# Side-chain substitutions at the interface of a minibinder with CutA

The target was CutA, a bacterial divalent-cation tolerance protein. The site addressed by the binder consisted mainly of helical surface and an adjoining loop, with strand residues at its edge.

Target sequence: MTDAIVVLCTCPDQTRADLLCEQLLNQRLAACINQLSGVTSVYRWQGKVERATEIQLIIKSRQPLFAELQACIQANHPYEVPELLALPVSAGLPAYLDWLNEETA

The starting design was an 83-residue minibinder with this sequence: NRELTPAEMADQKIEAMEFYVDYLAEAVAEEGAGSEEAERAVRMFLHYRRLALDRLGEVEPGEARERRPIIDELERQVLEILQ

The predicted pose of the binder on its target:
């Protein structure tokens, strides 16, 4: 059993994505972050469907760190209510999970 | 989604300071003021304090004046916990 989580968070642009990644990695709240550019977010807001181009962060971390990770994101994210969702990792390559633990110790 | 103003960005950093005041209180209660978790809480509190103060240097003077006492009170709370 692993306590690894994948956290989804979107950013409005590359500059904000880079800042968040730097803060998360420097604080050892994440081991690795994928930044996916070219993401179109489509969502309903106040009765209207809206579209935005964003950067998707896929953050590899551990469940015990989520409260601090949330504090870090909220302190540095430009949105009042950023997307921030944690998904549990049901299984992973043992060597990868060991590395993740070492980098978030 | 709505983007935060510079003053609201400062407020978010102050909220991170508040998070670490609570974190510190728990760490001191459970492990003592000299514990690794208590020392980490102080380091992180000071990190967000620096970020908050940097941001306050970039906002209107009146907005900075309103917020500085909040930061000072949080610092007083940290010192009280560490007694």
């Amino acid at each position: 059993m692993t306590d690894a989580i994948v956290v989804l968070c979107t950013c409005p642009d590359q500059t904000r994505a880079d800042l968040l990644c730097e803060q998360l990695l420097n604080q050892r709240l994440a081991a690795c972050i994928n930044q996916l550019s070219g993401v179109t977010s489509v969502y309903r807001w106040q009765g209207k469907v809206e579209r935005a181009t964003e950067i998707q962060l896929i953050i590899k971390s551990r469940q015990p760190l989520f409260a601090e990770l949330q504090a870090c994101i909220q302190a540095n994210h430009p949105y009042e209510v950023p997307e921030l969702l944690a998904l549990p990792v049901s299984a992973g390559l043992p060597a990868y999970l060991d590395w993740l633990n070492e980098e978030t110790a | 989604n709505r983007e935060l103003t510079p003053a609201e960005m400062a407020d978010q950093k102050i909220e991170a300071m508040e998070f670490y005041v609570d974190y510190l209180a728990e760490a001191v209660a459970e492990e003592g003021a000299g514990s690794e978790e208590a020392e980490r809480a102080v380091r992180m509190f000071l990190h967000y304090r620096r970020l908050a103060l940097d941001r306050l240097g970039e906002v209107e003077p009146g907005e900075a004046r309103e917020r500085r006492p909040i930061i000072d009170e949080l610092e007083r709370q940290v010192l009280e916990i560490l007694q």

All structures and outcomes reported here were computed rather than measured, and real binding may differ.

In the starting model, the binder's N-terminal loop ran alongside the target's Pro78, Tyr79 and Glu80. Binder helix 1 lay across the target from Ala67 to His77, while helix 2 reached the target's Gln23, Gln27, Glu68 and Ala75. Each trial altered the best binder found up to that point, termed the current lead, and was judged against it.

## The N-terminal loop and helix 2

In the first trial, Glu3→Lys was predicted to weaken binding to the target. The binder's Glu3 had formed a salt bridge with target Arg16 and rested against target Tyr79. Lysine kept the tyrosine contact but lost the salt bridge, and binder Gln12 lost its contact with target Ala75. Placing a positive charge near an arginine plausibly contributed to the decline.

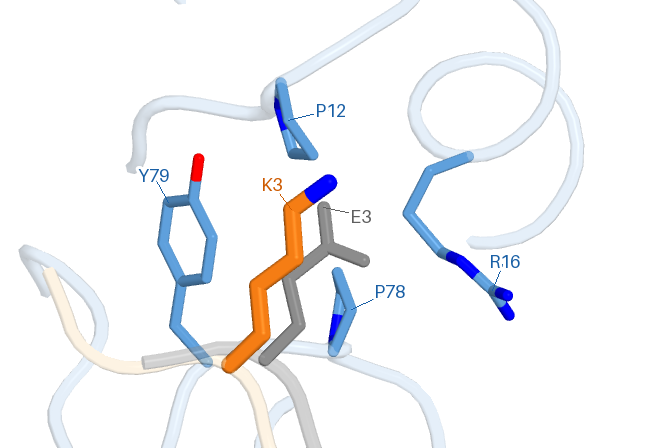
Glu3→Lys near target Pro12, Arg16, Pro78 and Tyr79, with the old side chain in gray, the new one in orange and target residues in blue. In every panel, a dashed line is a polar contact in that particular model; the text counts only contacts that most of the models share.

The predicted affinity of the Glu3→Leu + Leu51→Met variant came out about even with that of the current lead, which was retained. Leu3 gave up the salt bridge but lay against both Pro78 and Tyr79 of the target, and binder Met9 also gained contact with Pro78. Position 51, in helix 2, remained peripheral, with methionine only grazing target Gln23 and Asn76. Added nonpolar contact may have offset the lost charge pair, although neither substitution was tested alone.

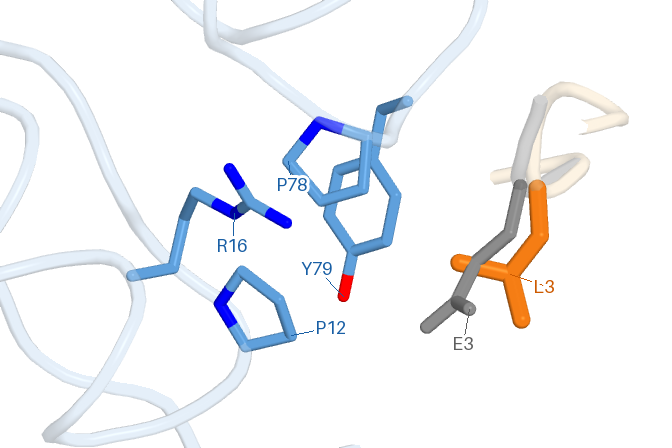
Glu3→Leu beside target Pro12, Arg16, Pro78 and Tyr79.

Met44→Arg seemed to help binding in the model and was carried forward. The methionine in helix 2 had simply leaned against target Gln27. Arginine preserved that contact, added a hydrogen bond to the Gln27 backbone and formed a salt bridge with target Glu68. Its long aliphatic stem and charged tip probably suited a spot within reach of both a backbone carbonyl and a carboxylate.

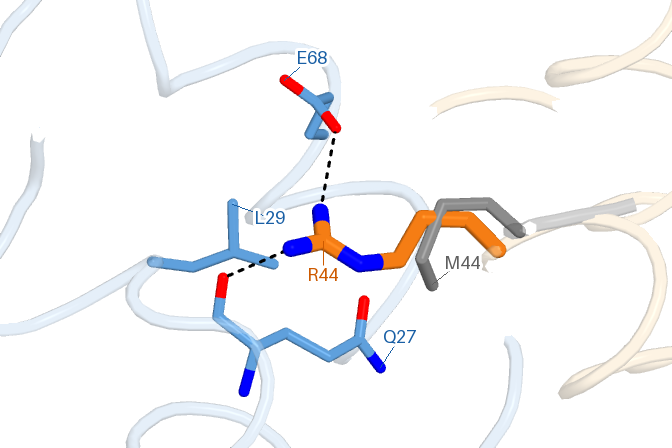
Met44→Arg with target Gln27, Leu29 and Glu68.

Glu3→His weakened predicted binding. In the model of the current lead, Glu3 touched target Tyr79 without bridging to Arg16, and histidine did the same, while binder Lys13 gained contact with target Ala75. These contacts did not explain the decline.

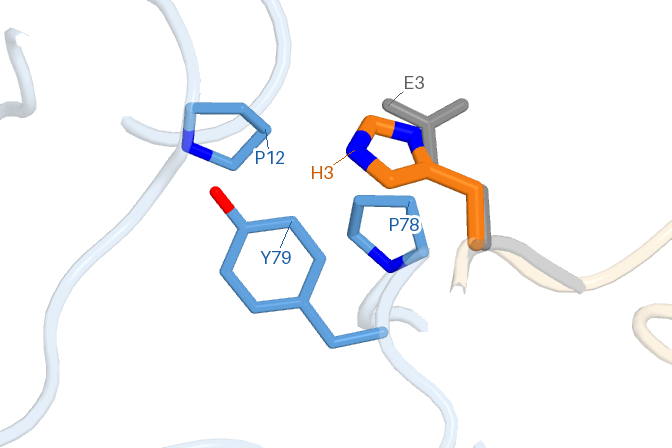
Glu3→His near target Pro12, Pro78 and Tyr79.

The computed affinity of the Glu37→Pro variant was roughly level with that of the current lead, and the substitution was not adopted. Neither residue at this helix 2 position made a stable contact with the target. The salt bridge between binder Arg40 and target Glu68 disappeared without evident cost, suggesting that it was dispensable in this design.

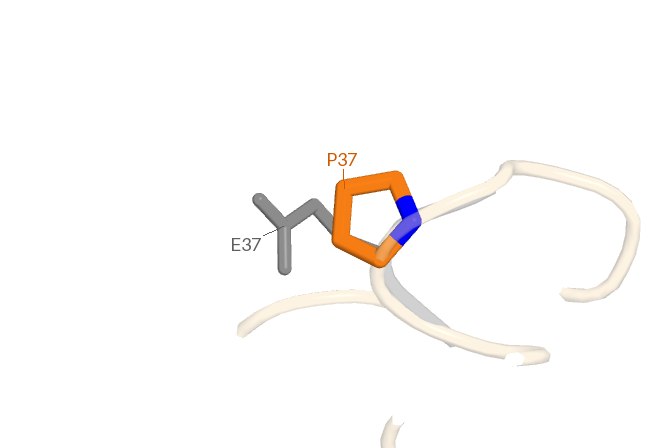
Glu37→Pro, with no target residue near enough to be drawn.

Tyr48→Ser appeared to hurt modelled binding severely. From helix 2, the tyrosine had hydrogen-bonded to target Gln27 and covered target Ala75, spanning separate stretches of the site. Serine also carries a hydroxyl but has neither the reach nor the aromatic surface. The variant could not be placed reliably on the target, so this explanation rested on the original contacts alone.

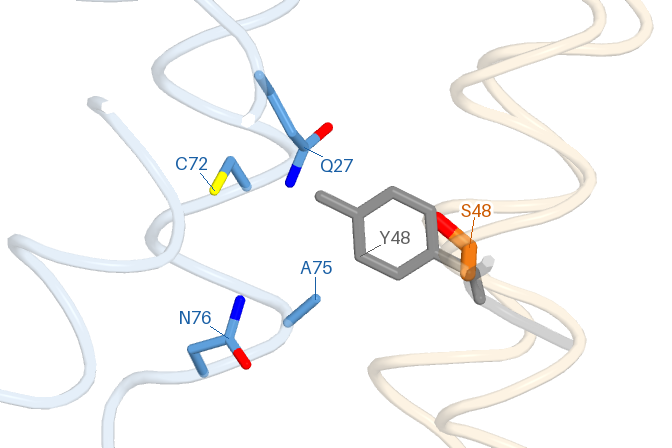
Tyr48→Ser with target Gln27, Cys72, Ala75 and Asn76.

Arg2→Thr was predicted to weaken binding greatly. The arginine in the binder's loop had held target Glu80 through both a backbone-to-backbone hydrogen bond and a salt bridge. Threonine kept the backbone bond and found a hydrogen bond to target Trp45, but could not pair with the charge. Elsewhere, binder Gln12 gained hydrogen bonds to the backbones of target Gln74 and His77, while binder Met9 lost contact with His77. The new bonds apparently failed to compensate, pointing to the salt bridge as an important anchor.

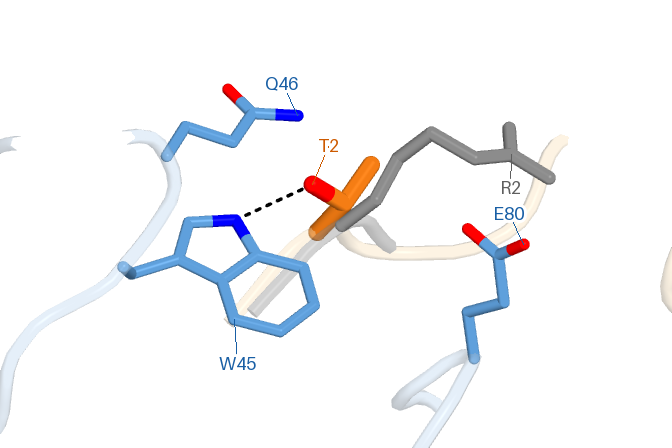
Arg2→Thr beside target Trp45, Gln46 and Glu80.

## The helical surface around target Glu68 and Ala71

The predicted affinity of the Phe19→Arg variant fell far behind that of the current lead. The phenyl ring in helix 1 had lain over target Ala67, Glu68 and Ala71. Arginine retained only Ala71, to whose backbone it also hydrogen-bonded. Binder Tyr20 and Tyr23 lost their close packing with target Glu68, as did binder Met9 with target His77. New hydrogen bonds from binder Gln12 and Tyr48 did not rescue the variant, suggesting that this alanine-rich patch was better served by a flat, nonpolar side chain.

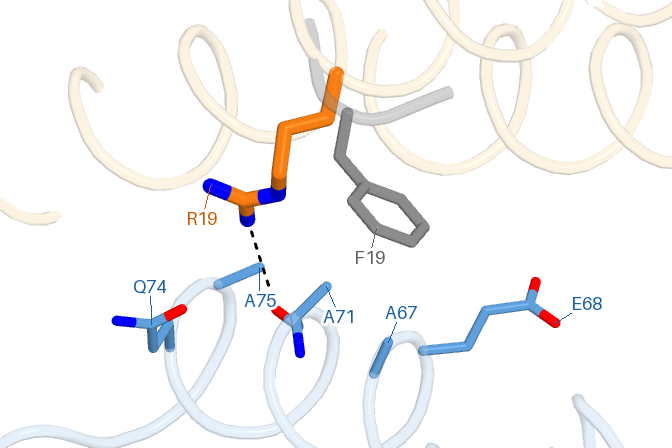
Phe19→Arg with target Ala67, Glu68, Ala71, Gln74 and Ala75.

Tyr23→Arg seemed to improve computed binding, and the variant became the current lead. The tyrosine in helix 1 had sat against target Glu68, whereas arginine only skirted Ala67 and Glu68. The glutamate also lost its hydrogen bond from binder Tyr20 and its salt bridge with binder Arg40. Direct contacts therefore did not account for the gain, although a positive charge near Glu68 may have offered longer-range attraction.

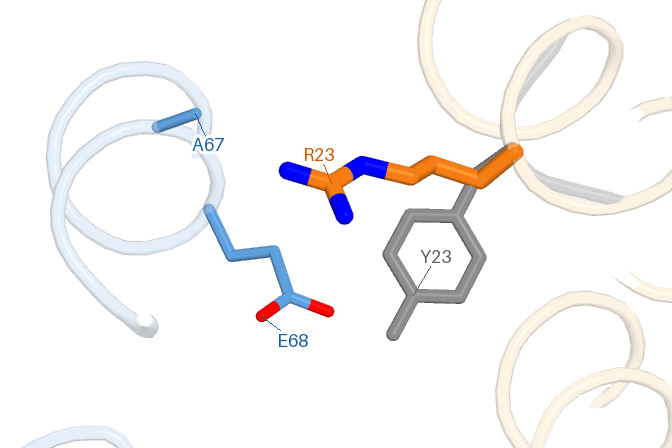
Tyr23→Arg near target Ala67 and Glu68.

Phe19→Tyr sharply weakened predicted binding. Tyrosine covered the same target residues as phenylalanine, namely Ala67, Glu68 and Ala71, and binder Tyr20 and Arg40 regained their polar interactions with Glu68. The contacts gave no clear reason for so large a loss. One possibility, consistent with the result for arginine here, was that the patch penalized the partial burial of a polar group.

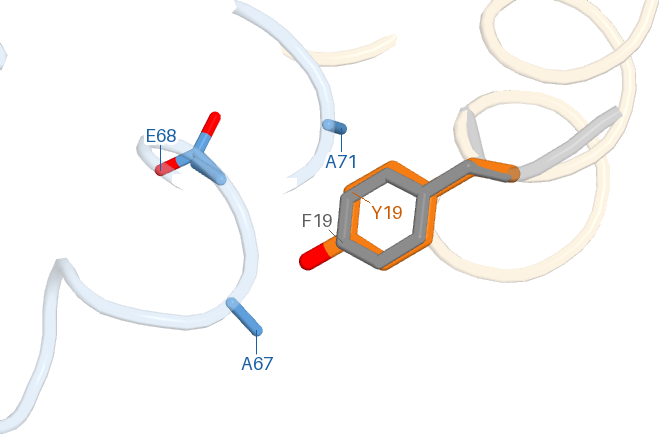
Phe19→Tyr against target Ala67, Glu68 and Ala71.

Set against the current lead, the Ala16→Glu variant came out far behind in modelled affinity. The alanine in helix 1 had made only glancing contact with target Ala71 and Ala75, and no trustworthy arrangement of the complex emerged with glutamate. A larger, charged side chain probably found neither room nor a partner there. A residue with little direct contact could thus still matter by being small.

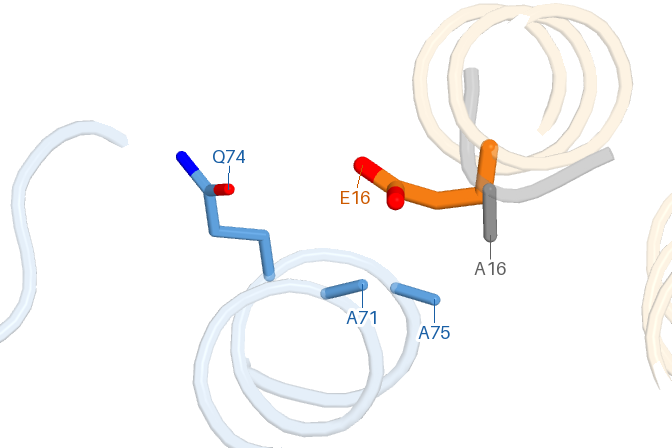
Ala16→Glu with target Ala71, Gln74 and Ala75.

Arg44→Asn seemed to hurt binding in the prediction. The shorter asparagine scarcely reached target Gln27 and Glu68, giving up the hydrogen bond to the backbone of the former and the salt bridge to the latter. Binder Tyr20 recovered its hydrogen bond to Glu68, but this was not enough. Together with the earlier comparison against methionine, the result suggested that position 44 benefited from length and a polar tip in combination.

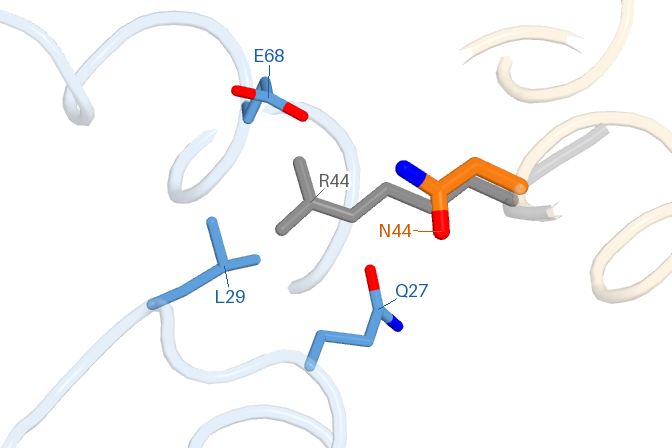
Arg44→Asn near target Gln27, Leu29 and Glu68.

## The target's Glu80 loop and the neighbouring helices

Leu4→Val was predicted to weaken binding considerably. The leucine in the binder's loop had nestled against target Pro78, Tyr79 and Glu80, with its backbone hydrogen-bonded to that of Pro78. Valine kept the backbone bond but no longer touched Tyr79. Binder Met9 also lost contact with target His77, while binder Gln12 gained contact with target Gln74. The shorter, β-branched side chain probably filled this surface less completely.

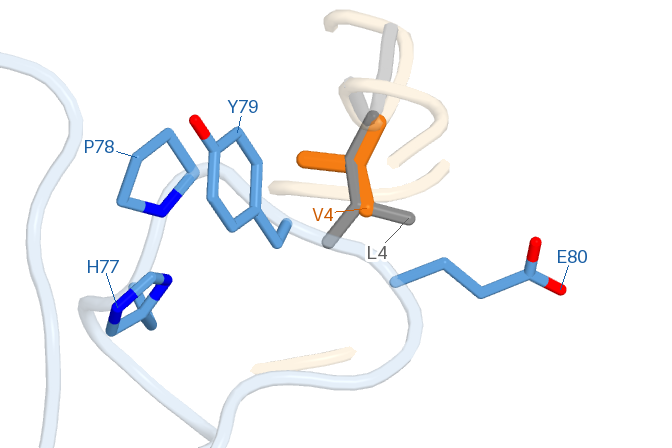
Leu4→Val beside target His77, Pro78, Tyr79 and Glu80.

The computed affinity of the Gln12→Arg + His47→Asn variant came out ahead, and both substitutions entered the current lead. In helix 1, Gln12 had touched only target Ala75, whereas arginine lay along Gln74 and Ala75 and hydrogen-bonded to the backbone of target Glu80. In helix 2, Asn47 preserved the histidine's hydrogen bond to target Gln23. Binder Asn1 gained a hydrogen bond to the backbone of target Val81, and binder Arg44 lost its salt bridge with target Glu68. The added reach at position 12 offered a plausible explanation, but the gain could not be assigned to either substitution alone.

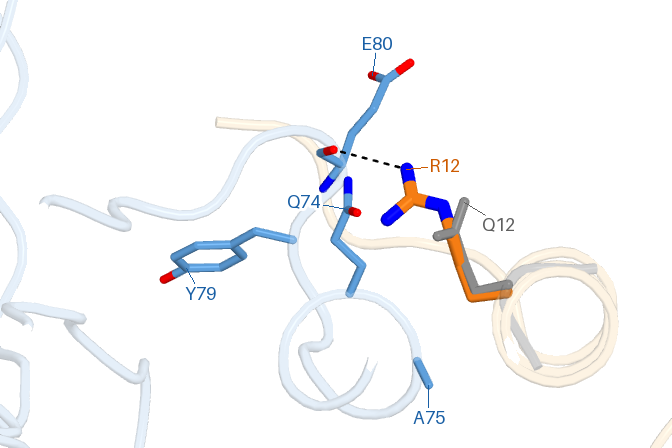
Gln12→Arg with target Gln74, Ala75, Tyr79 and Glu80.

Leu4→Phe appeared to impair modelled binding. Phenylalanine reproduced the leucine's backbone hydrogen bond and its contacts with target Pro78, Tyr79 and Glu80, but binder Arg12 lost its bond to the Glu80 backbone. The bulkier ring may have disturbed that nearby interaction. With valine also disfavored, position 4 seemed to select for size and shape as well as hydrophobicity.

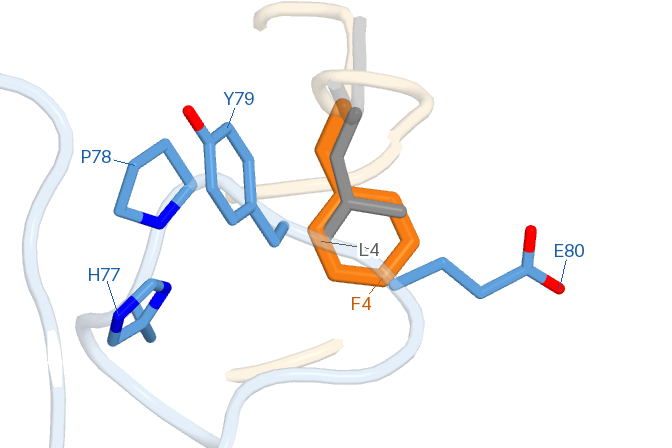
Leu4→Phe against target His77, Pro78, Tyr79 and Glu80.

Arg2→Met + Arg23→Tyr weakened predicted binding. Met2 kept the backbone bond with target Glu80 and settled against target Trp45, but the salt bridge was gone. Binder Arg23, which in the current lead now formed a salt bridge with target Glu68, gave way to a tyrosine that merely rested against it. Binder Tyr20 regained its hydrogen bond to Glu68, and binder Asn1 lost its bond to target Val81. Loss of charge pairing was a likely cause, though the share of each substitution was unresolved.

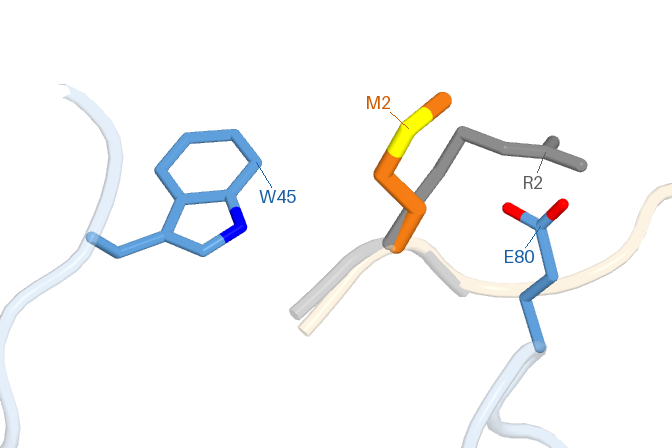
Arg2→Met near target Trp45 and Glu80.

The expected affinity of the Arg2→Ala + Arg23→Glu variant came out behind that of the current lead. Ala2 retained only the backbone bond with target Glu80, and Glu23 replaced a salt bridge with a negative charge close to target Glu68. Binder Arg44 re-formed its salt bridge with Glu68, which may have softened the loss. The effects again could not be separated, but the outcome was consistent with a preference for positive side chains opposite these glutamates.

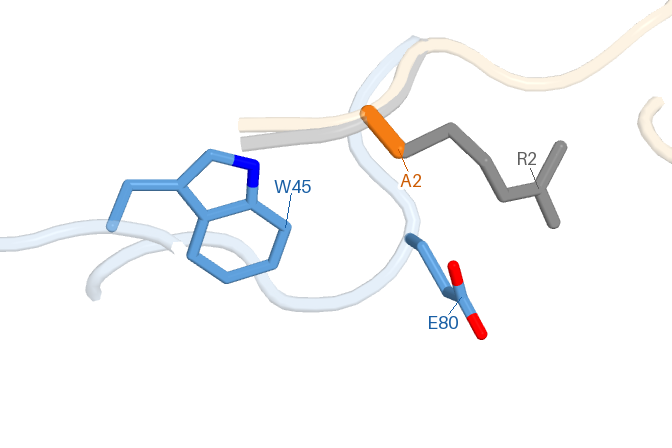
Arg2→Ala near target Trp45 and Glu80.

## The interface as a whole

The best design overall carried Gln12→Arg + Tyr23→Arg + Met44→Arg + His47→Asn. It was predicted to bind far better than the starting design, and its interface was modelled with confidence.

Final sequence: NRELTPAEMADRKIEAMEFYVDRLAEAVAEEGAGSEEAERAVRRFLNYRRLALDRLGEVEPGEARERRPIIDELERQVLEILQ

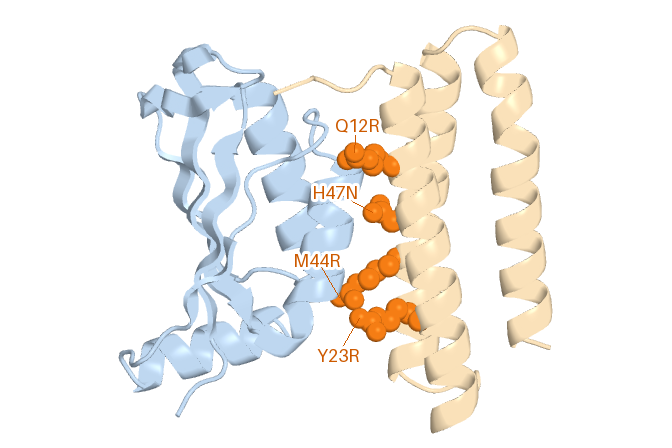
The whole final complex, with the target in pale blue, the binder in pale orange and the side chains that differ from the start as orange spheres.

The predictions favored a binder that combined closely fitted nonpolar side chains with well-placed arginines. In the N-terminal loop, this meant backbone pairing with target Pro78 and Glu80, arginine at position 2 to meet the Glu80 charge, and leucine at position 4 to cover the target loop. Along the binder's helices, it meant phenylalanine at 19 over target Ala67 and Ala71, a small residue at 16, and tyrosine at 48 between target Gln27 and Ala75. Arginine was preferred at binder position 23, near target Glu68, and at 44, where it reached the backbone of target Gln27. Binder Arg12 and Asn47, bonded respectively to the target's Glu80 backbone and Gln23, were favored as a pair.

The predictions argued against polar groups at binder position 19, glutamate at 16, shorter side chains at 2, 44 or 48, a smaller or bulkier residue at 4, and lysine or histidine at 3. Extra hydrogen bonds did not in themselves signal improvement, since several of the most disfavored variants gained them. The models instead rewarded designs that preserved the nonpolar fit and presented positive charge to the target's Glu68 and Glu80.